Nanobody variants against an acyl carrier protein

The target is an acyl carrier protein from an Actinomycetes bacterium: MTDVESRIRDFIREEILFRRRSVVLTADTELGNGLMDSLGMARLISFLEQEFDIEIEHADLVPANFSTVRDIEALISRKLEAA

The starting nanobody, numbered sequentially along the chain like the target: QVQLQESGGGLVQAGGSLRLSCAASGQTSSLKAMGWFRQAPGKEREFVALISLRSGFTYYADSVQGRFTISRDNAETTVYLQMNSLKPEDTAVYYCAAARRFRGVRSGNYDYWGQGTQVTVSS

Backbone model:
């Protein structure tokens, strides 16, 4: 497990899913279907930009980039590699 | 400005380990990231690893993920690269780099560079 993945997973568990402690969060857990609302998404985006010093652009805001922690990590890697 | 001094390079057999150090001096409070690059003969300089001096997050090239570990001494601006399970293809001159503004893995984002230290991995 990469450091980027672990930081994303910890944030989601601690700051997004704090009221759902029975949910087992893995890199492949689907974040849609009620696990994350629009406020949680906004907080996640802010965290990602601040934590990894990247800019998440409007074009990045598509469901495929945010479906799982693994998808989010892949987005972060693409932003770091492109810069 | 900032000066970077690498140390710890040498000759090692495949499967062995080596630890590189990079000591930063000068106006080090302005630095936001430090990292390692390497250049093998006849190849372009390539990214190896970085550490954010702000958040502490680390990031690795795919070729070294799981074998190399970058870390930092918080008391001094010194960065280390622990290289385990070394392979002949890891043979290169390793450069320490530092940036005043973190923007990613590309070498053009790094403002300061060391002179390099040779790592040779024999089979």
């Amino acid at each position: 497990m990469t450091d980027v993945e672990s930081r994303i997973r910890d944030f989601i568990r601690e700051e997004i899913l704090f009221r759902r402690r029975s949910v087992v969060l893995t890199a492949d857990t689907e974040l849609g279907n009620g696990l994350m609302d629009s406020l949680g998404m906004a907080r996640l985006i802010s965290f990602l930009e601040q934590e990894f010093d990247i800019e998440i652009e409007h074009a990045d805001l598509v469901p495929a980039n945010f479906s799982t922690v693994r998808d989010i990590e892949a987005l972060i890697s693409r932003k770091l590699e492109a810069a | 400005q900032v000066q970077l001094q690498e140390s710890g390079g040498g000759l090692v057999q495949a499967g062995g380990s080596l630890r590189l150090s990079c000591a930063a001096s000068g106006q080090t409070s302005s630095l936001k990231a430090m990292g390692w690059f390497r250049q093998a003969p006849g190849k372009e300089r390539e990214f190896v690893a970085l550490i954010s001096l702000r958040s502490g997050f680390t990031y690795y090239a795919d070729s070294v993920q799981g074998r190399f570990t970058i870390s930092r001494d918080n008391a001094e601006t010194t960065v280390y690269l622990q290289m385990n399970s070394l392979k002949p293809e890891d043979t290169a001159v390793y450069y320490c780099a530092a940036a005043r503004r973190f923007r990613g893995v590309r070498s053009g984002n790094y403002d300061y560079w060391g002179q390099g230290t040779q790592v040779t991995v024999s089979s």

All structures and binding outcomes here are computational estimates, and none has been measured.

Variant 1. Changing F to H at position 102, in the binder's CDR3, is predicted to improve binding over the starting design. F102 lies against target D53 and L80, whereas H102 has no lasting partner. Elsewhere, binder S55 settles against target E51, and binder R106 now hydrogen bonds to target A83 through its backbone instead of its side chain. The benefit may come from these adjustments, since the histidine's own contacts do not explain it. This variant becomes the reference.

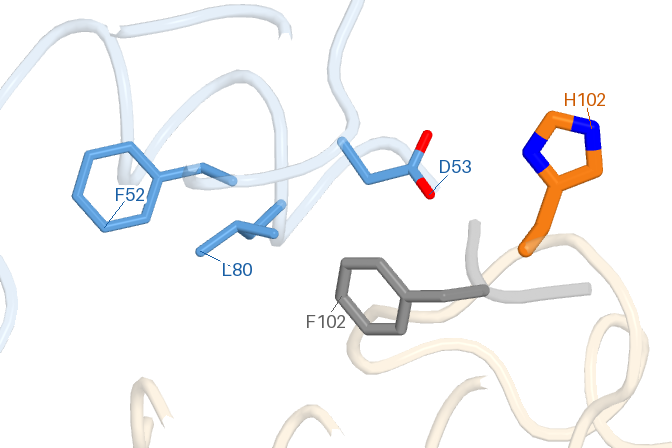
F to H at position 102 near target F52, D53 and L80, with the old side chain gray, the new one orange and target residues blue. Each close-up shows one of several predicted models, with close polar atoms joined by dashes; only those that persist from model to model count as bonds in the text.

Variant 2. Two CDR3 edits, G to L at position 104 and N to Q at position 109, are expected to hurt greatly. In the reference, G104 grazes target L80 and A83, and N109 grazes A83. The variant has no reliable docked arrangement. Leucine may crowd a turn that needs glycine, but the edits cannot be separated. Neither is kept.

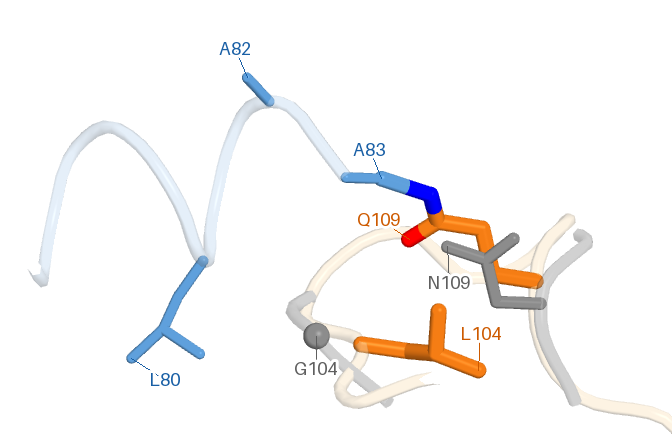
G to L at position 104 and N to Q at position 109, beside target L80, A82 and A83.

Variant 3. With Y to D at position 59, in CDR2, the nanobody is a much poorer predicted binder. Y59 rests on target helix residues S77, L80 and E81 and hydrogen bonds to E81. D59 holds no stable contact, and the binder docks differently. Aspartate probably lacks the reach to cover this helix and may be repelled by E81. Tyrosine stays.

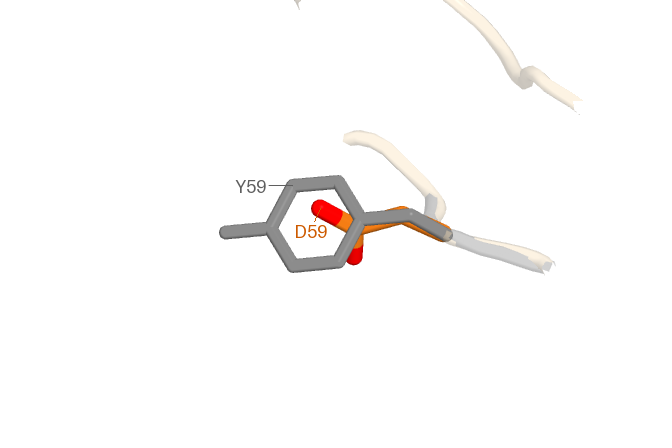
Y to D at position 59, with the earlier binder superimposed on the variant's pose and no target residue near enough to draw.

Variant 4. S to R at position 55, in CDR2, together with R to D at position 103 is predicted to impair binding severely. S55 fits against target E51, hydrogen bonding to its backbone, while its own backbone bonds to target R7. R103 forms a salt bridge with target D53. No convincing complex emerges after the edits. Arginine may be too large at 55, and aspartate at 103 would face a like charge. The reference is unchanged.

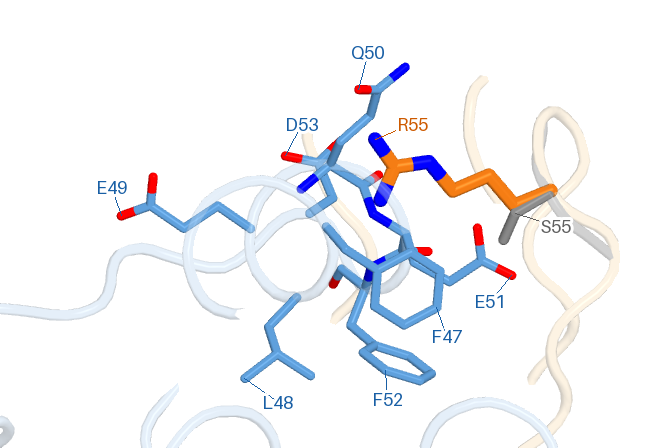
S to R at position 55, superimposed on the reference pose near target Q50, E51, F52 and D53.

Variant 5. The pair F to L at position 57 and R to Y at position 106 is predicted to diminish binding sharply. F57, in CDR2, sits against target R7, F52 and L80. R106, in CDR3, lies along target A82 and A83 at the chain's end and hydrogen bonds to their backbone. The variant's placement is uncertain. Losing either the broad ring or arginine's hydrogen bond donors could be responsible, and both edits are dropped.

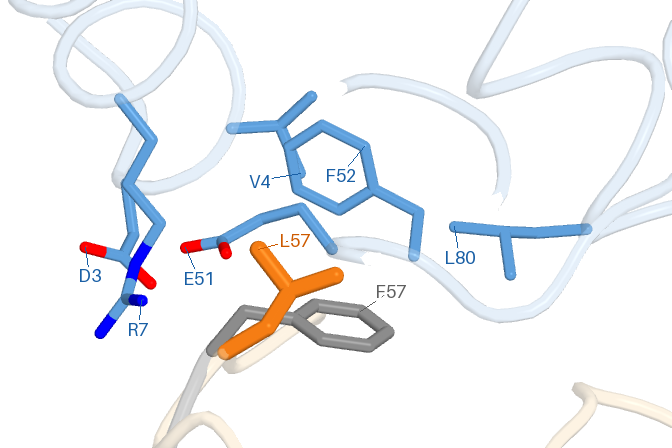
F to L at position 57, overlaid on the reference pose among target V4, R7, F52 and L80.

Variant 6. R to T at position 54, in CDR2, with R to N at position 103 leaves predicted binding about the same. R54 touches target Q50 and hydrogen bonds to its backbone, while T54 has no regular contact. N103 trades the D53 salt bridge for a hydrogen bond to the backbone of target F52. Binder F57 and V105 gain contact with target V4 and L80, respectively, which may offset the losses. Neither arginine seems essential, but the reference stands.

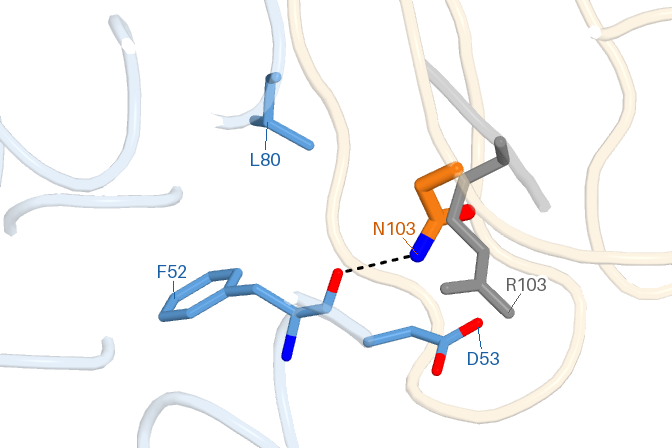
R to N at position 103, near target F52, D53 and L80.

Variant 7. On its own, S to A at position 55 is expected to hurt. Alanine preserves the backbone hydrogen bond to target R7 and the contact with E51, but has no hydroxyl to offer the E51 backbone. That missing bond is the likely cost, so serine is retained.

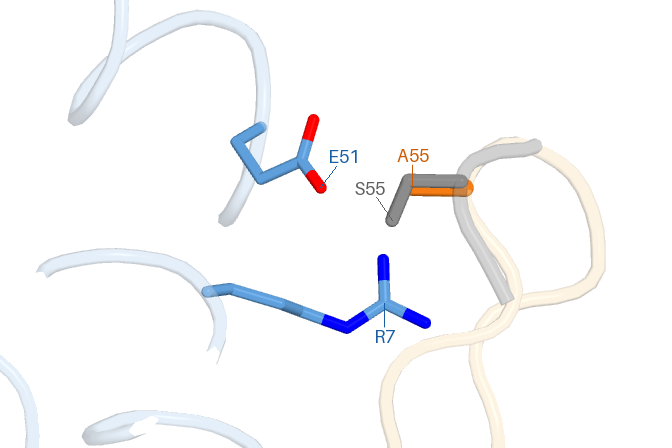
S to A at position 55, beside target R7 and E51.

Variant 8. Combining Y to M at position 59 with R to Y at position 106 gives a far poorer predicted binder. No dependable pose replaces the contacts of Y59 with target S77, L80 and E81, or of R106 with A82 and A83. Methionine cannot reproduce tyrosine's hydrogen bond to E81, though the edit at 106 could matter as much. Neither carries forward.

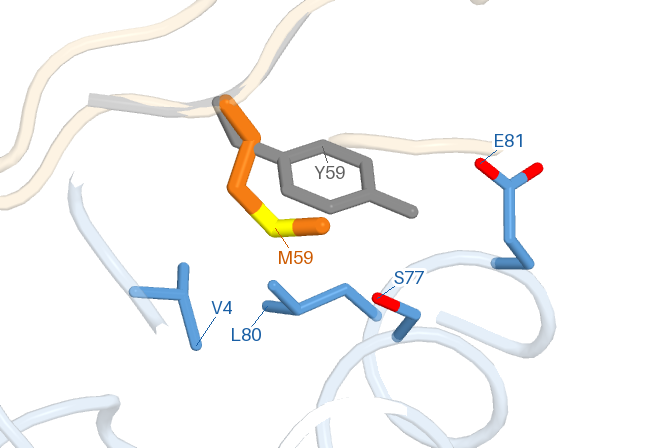
Y to M at position 59, placed on the reference pose near target V4, S77, L80 and E81.

Variant 9. F to H at position 57 plus R to T at position 106 is expected to hurt badly, and the docking is unresolved. Histidine is smaller and more polar than phenylalanine, so it may suit target F52 and L80 less well. Threonine is probably too short to follow arginine along A82 and A83. Their shares of the loss are unknown, and both are discarded.

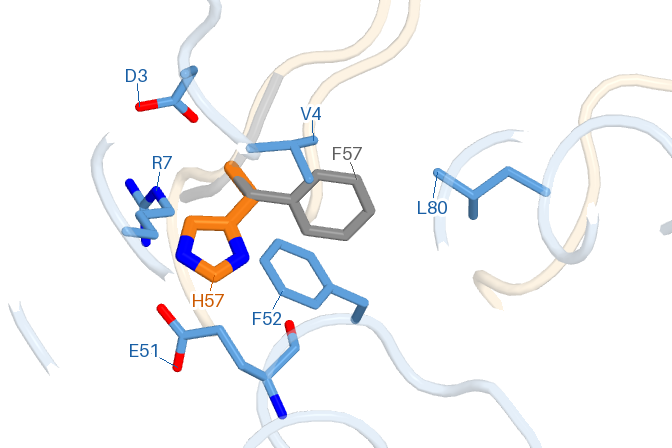
F to H at position 57, superimposed on the reference pose among target V4, R7, F52 and L80.

Variant 10. Editing R to H at position 54 and R to I at position 106 is predicted to impair binding heavily. H54 only brushes target Q50. I106 meets target L80 and E81, with a backbone bond to L80, where arginine meets A82 and A83. Binder Y59 switches its hydrogen bond from target E81 to S77, and binder G56 loses its backbone bond to target R7. New contacts, including binder H102 bonding to target D53, apparently cannot compensate for the shift. The reference holds.

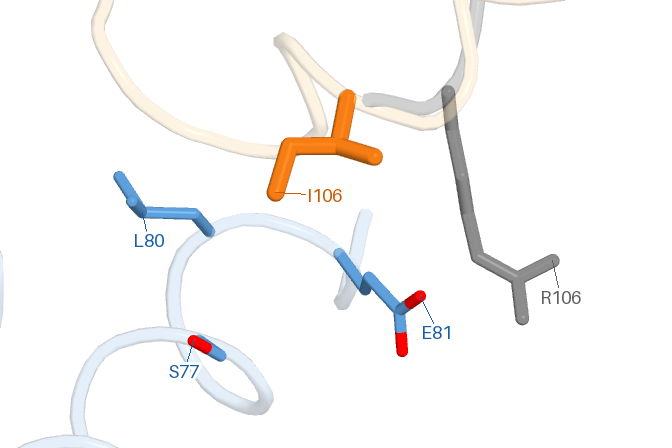
R to I at position 106 near target S77, L80 and E81, with the earlier binder superimposed on the variant's pose.

Variant 11. R to V at position 103 with N to S at position 109 is predicted to boost binding. V103 still rests on target D53 but cannot form a salt bridge, and K32 in the binder's CDR1 now supplies one. S109, like asparagine, only skims target A83. The compact valine may give lysine access to this acidic loop residue, although neither edit is tested alone. Both carry forward in the new reference.

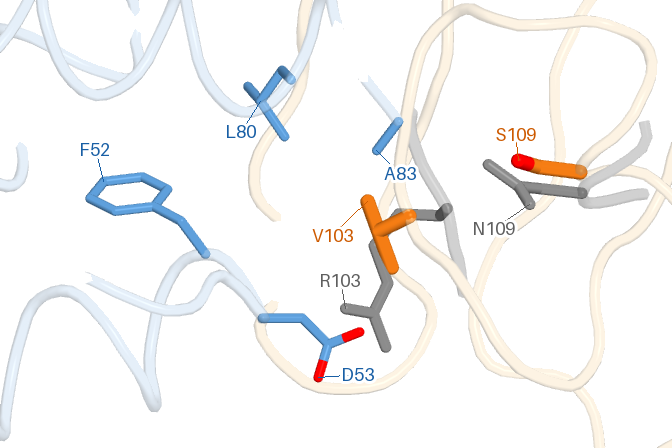
R to V at position 103 and N to S at position 109, near target F52, D53, L80 and A83.

Variant 12. The single edit R to F at position 106 makes a poorer predicted binder. In the current reference, R106 hydrogen bonds to the backbone of target E81 and lies against A82 and A83. F106 retains only the backbone-to-backbone bond with A83. Carbonyls at a helix end favor hydrogen bond donors, which a phenyl ring lacks, and this plausibly explains the loss. Arginine stays.

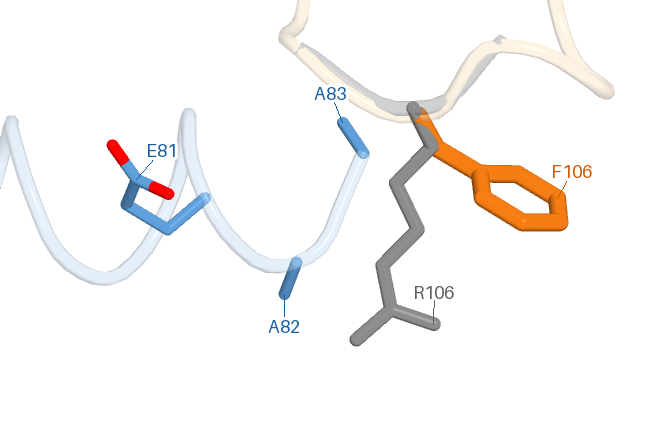
R to F at position 106, beside target E81, A82 and A83.

Variant 13. R to D at position 106 is predicted to diminish binding drastically. Arginine's contacts with target E81, A82 and A83 give way to a complex with no credible pose. A negative charge is probably unwelcome near E81, the helix-end carbonyls and the target's C terminus. The edit is not kept.

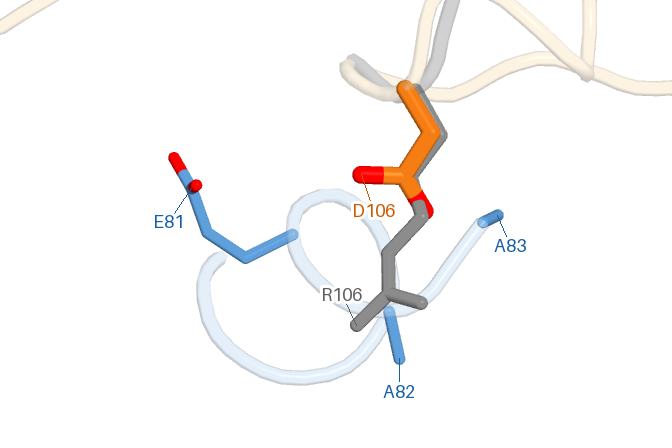
R to D at position 106, overlaid on the reference pose beside target E81, A82 and A83.

Variant 14. Together, S to P at position 55 and G to S at position 104 yield a much poorer predicted binder, with no trustworthy placement. Proline lacks the hydroxyl that bonds to target E51 and constrains the backbone that meets R7. Serine adds a side chain where glycine passes target L80 and A83. Either could disturb its loop, and both are set aside.

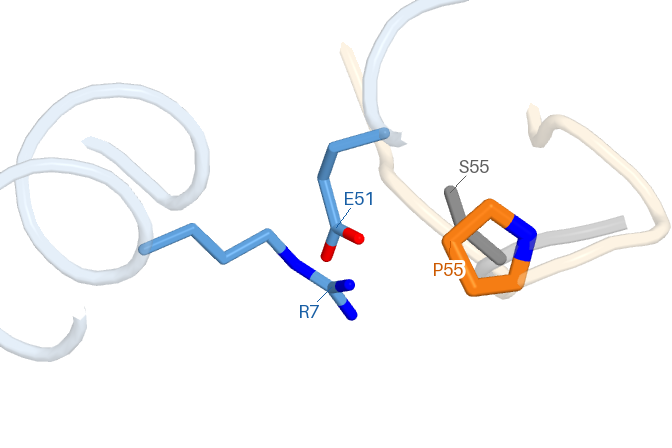
S to P at position 55, placed on the reference pose near target R7 and E51.

Variant 15. G to D at position 104 is expected to hurt severely. Glycine makes only glancing contact with target L80 and A83, yet this edit alone leaves the docking undetermined. All the replacements tried here fit a need for glycine's small size or backbone freedom, and aspartate may add repulsion from the acidic target surface. Glycine remains.

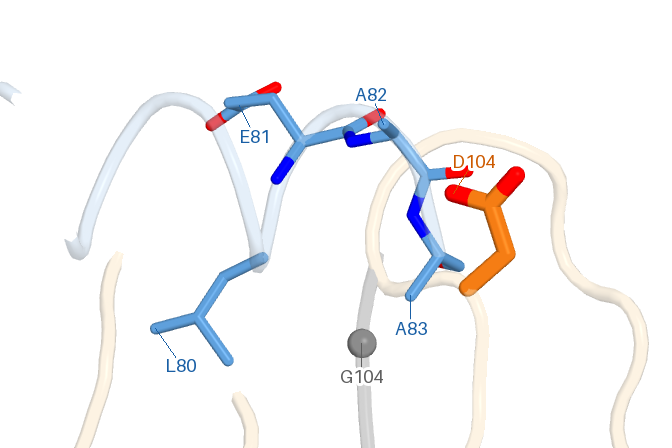
G to D at position 104, superimposed on the reference pose near target L80, E81, A82 and A83.

Variant 16. V to L at position 105 with R to G at position 106 is predicted to impair binding. V105 touches target E81 and makes backbone hydrogen bonds with L80 and A83. L105 lies against L80 and E81 but loses the A83 bond, and G106 scarcely reaches A83. Binder Y59 also loses its hydrogen bond to E81. New bonds from binder V103 to target D53 and from binder S109 to A83 seem insufficient to make up the difference. Neither edit is adopted.

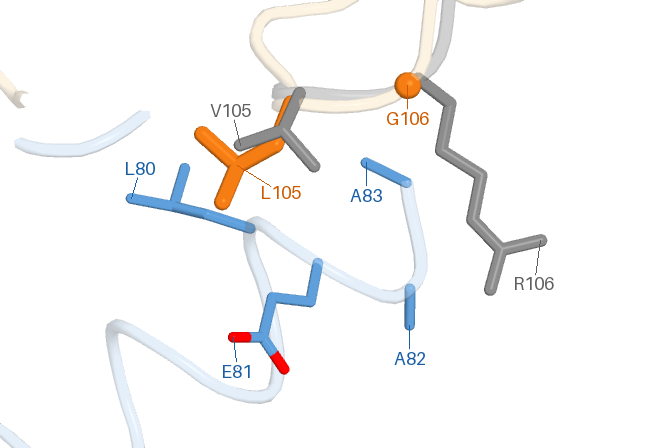
V to L at position 105 and R to G at position 106, beside target L80, E81, A82 and A83.

Variant 17. With F to E at position 57, the nanobody is a far poorer predicted binder. F57 covers target V4, R7, F52 and L80, whereas the glutamate variant finds no well-supported pose. Burying a charge in this largely nonpolar patch probably costs more than any attraction to R7 returns. Phenylalanine is kept.

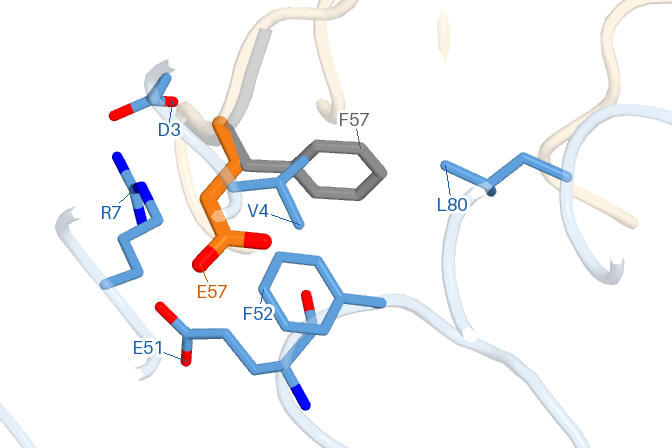
F to E at position 57, overlaid on the reference pose among target V4, R7, F52 and L80.

The best design overall is variant 11, a far better predicted binder than the start, with a confidently modelled interface. It carries F to H at position 102, R to V at position 103 and N to S at position 109: QVQLQESGGGLVQAGGSLRLSCAASGQTSSLKAMGWFRQAPGKEREFVALISLRSGFTYYADSVQGRFTISRDNAETTVYLQMNSLKPEDTAVYYCAAARRHVGVRSGSYDYWGQGTQVTVSS

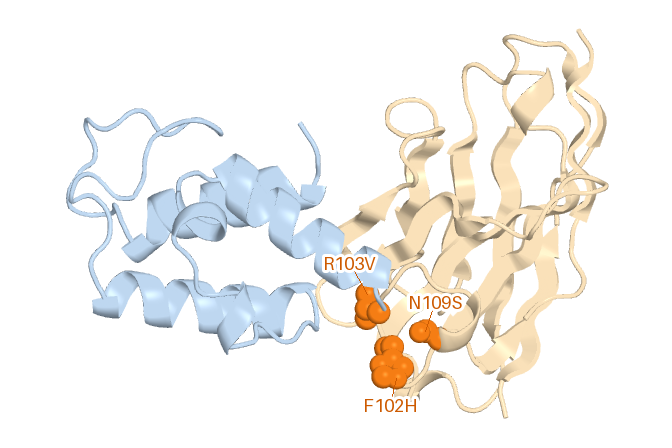
The whole final complex, with the target pale blue, the binder pale orange and side chains that differ from the start as orange spheres.

For this target, the predictions favor a CDR2 that combines aromatic packing with backbone hydrogen bonds. Binder F57 supplies a nonpolar ring for target V4, R7, F52 and L80, and Y59 covers S77 and L80 while bonding to E81. S55 offers a small hydroxyl side chain to the E51 backbone, and the backbone of binder residues 55, 56 and 58 engages target R7 and D3.

In CDR3, they favor glycine at 104, valine at 105 for a backbone pairing with target L80 and A83, and arginine at 106 as a long, positive donor to the helix end. Histidine is preferred to phenylalanine at 102. Valine at 103 and serine at 109 are favored as a pair, with binder K32 providing the countercharge to target D53.

The predictions argue against acidic side chains at 57, 59, 104 and 106, against removing the hydroxyl at 55, and against replacing R106 with a ring. Enlarging 55 or 104, or swapping the aromatics at 57 and 59 for other uncharged residues, also looks risky, though that evidence comes from paired edits.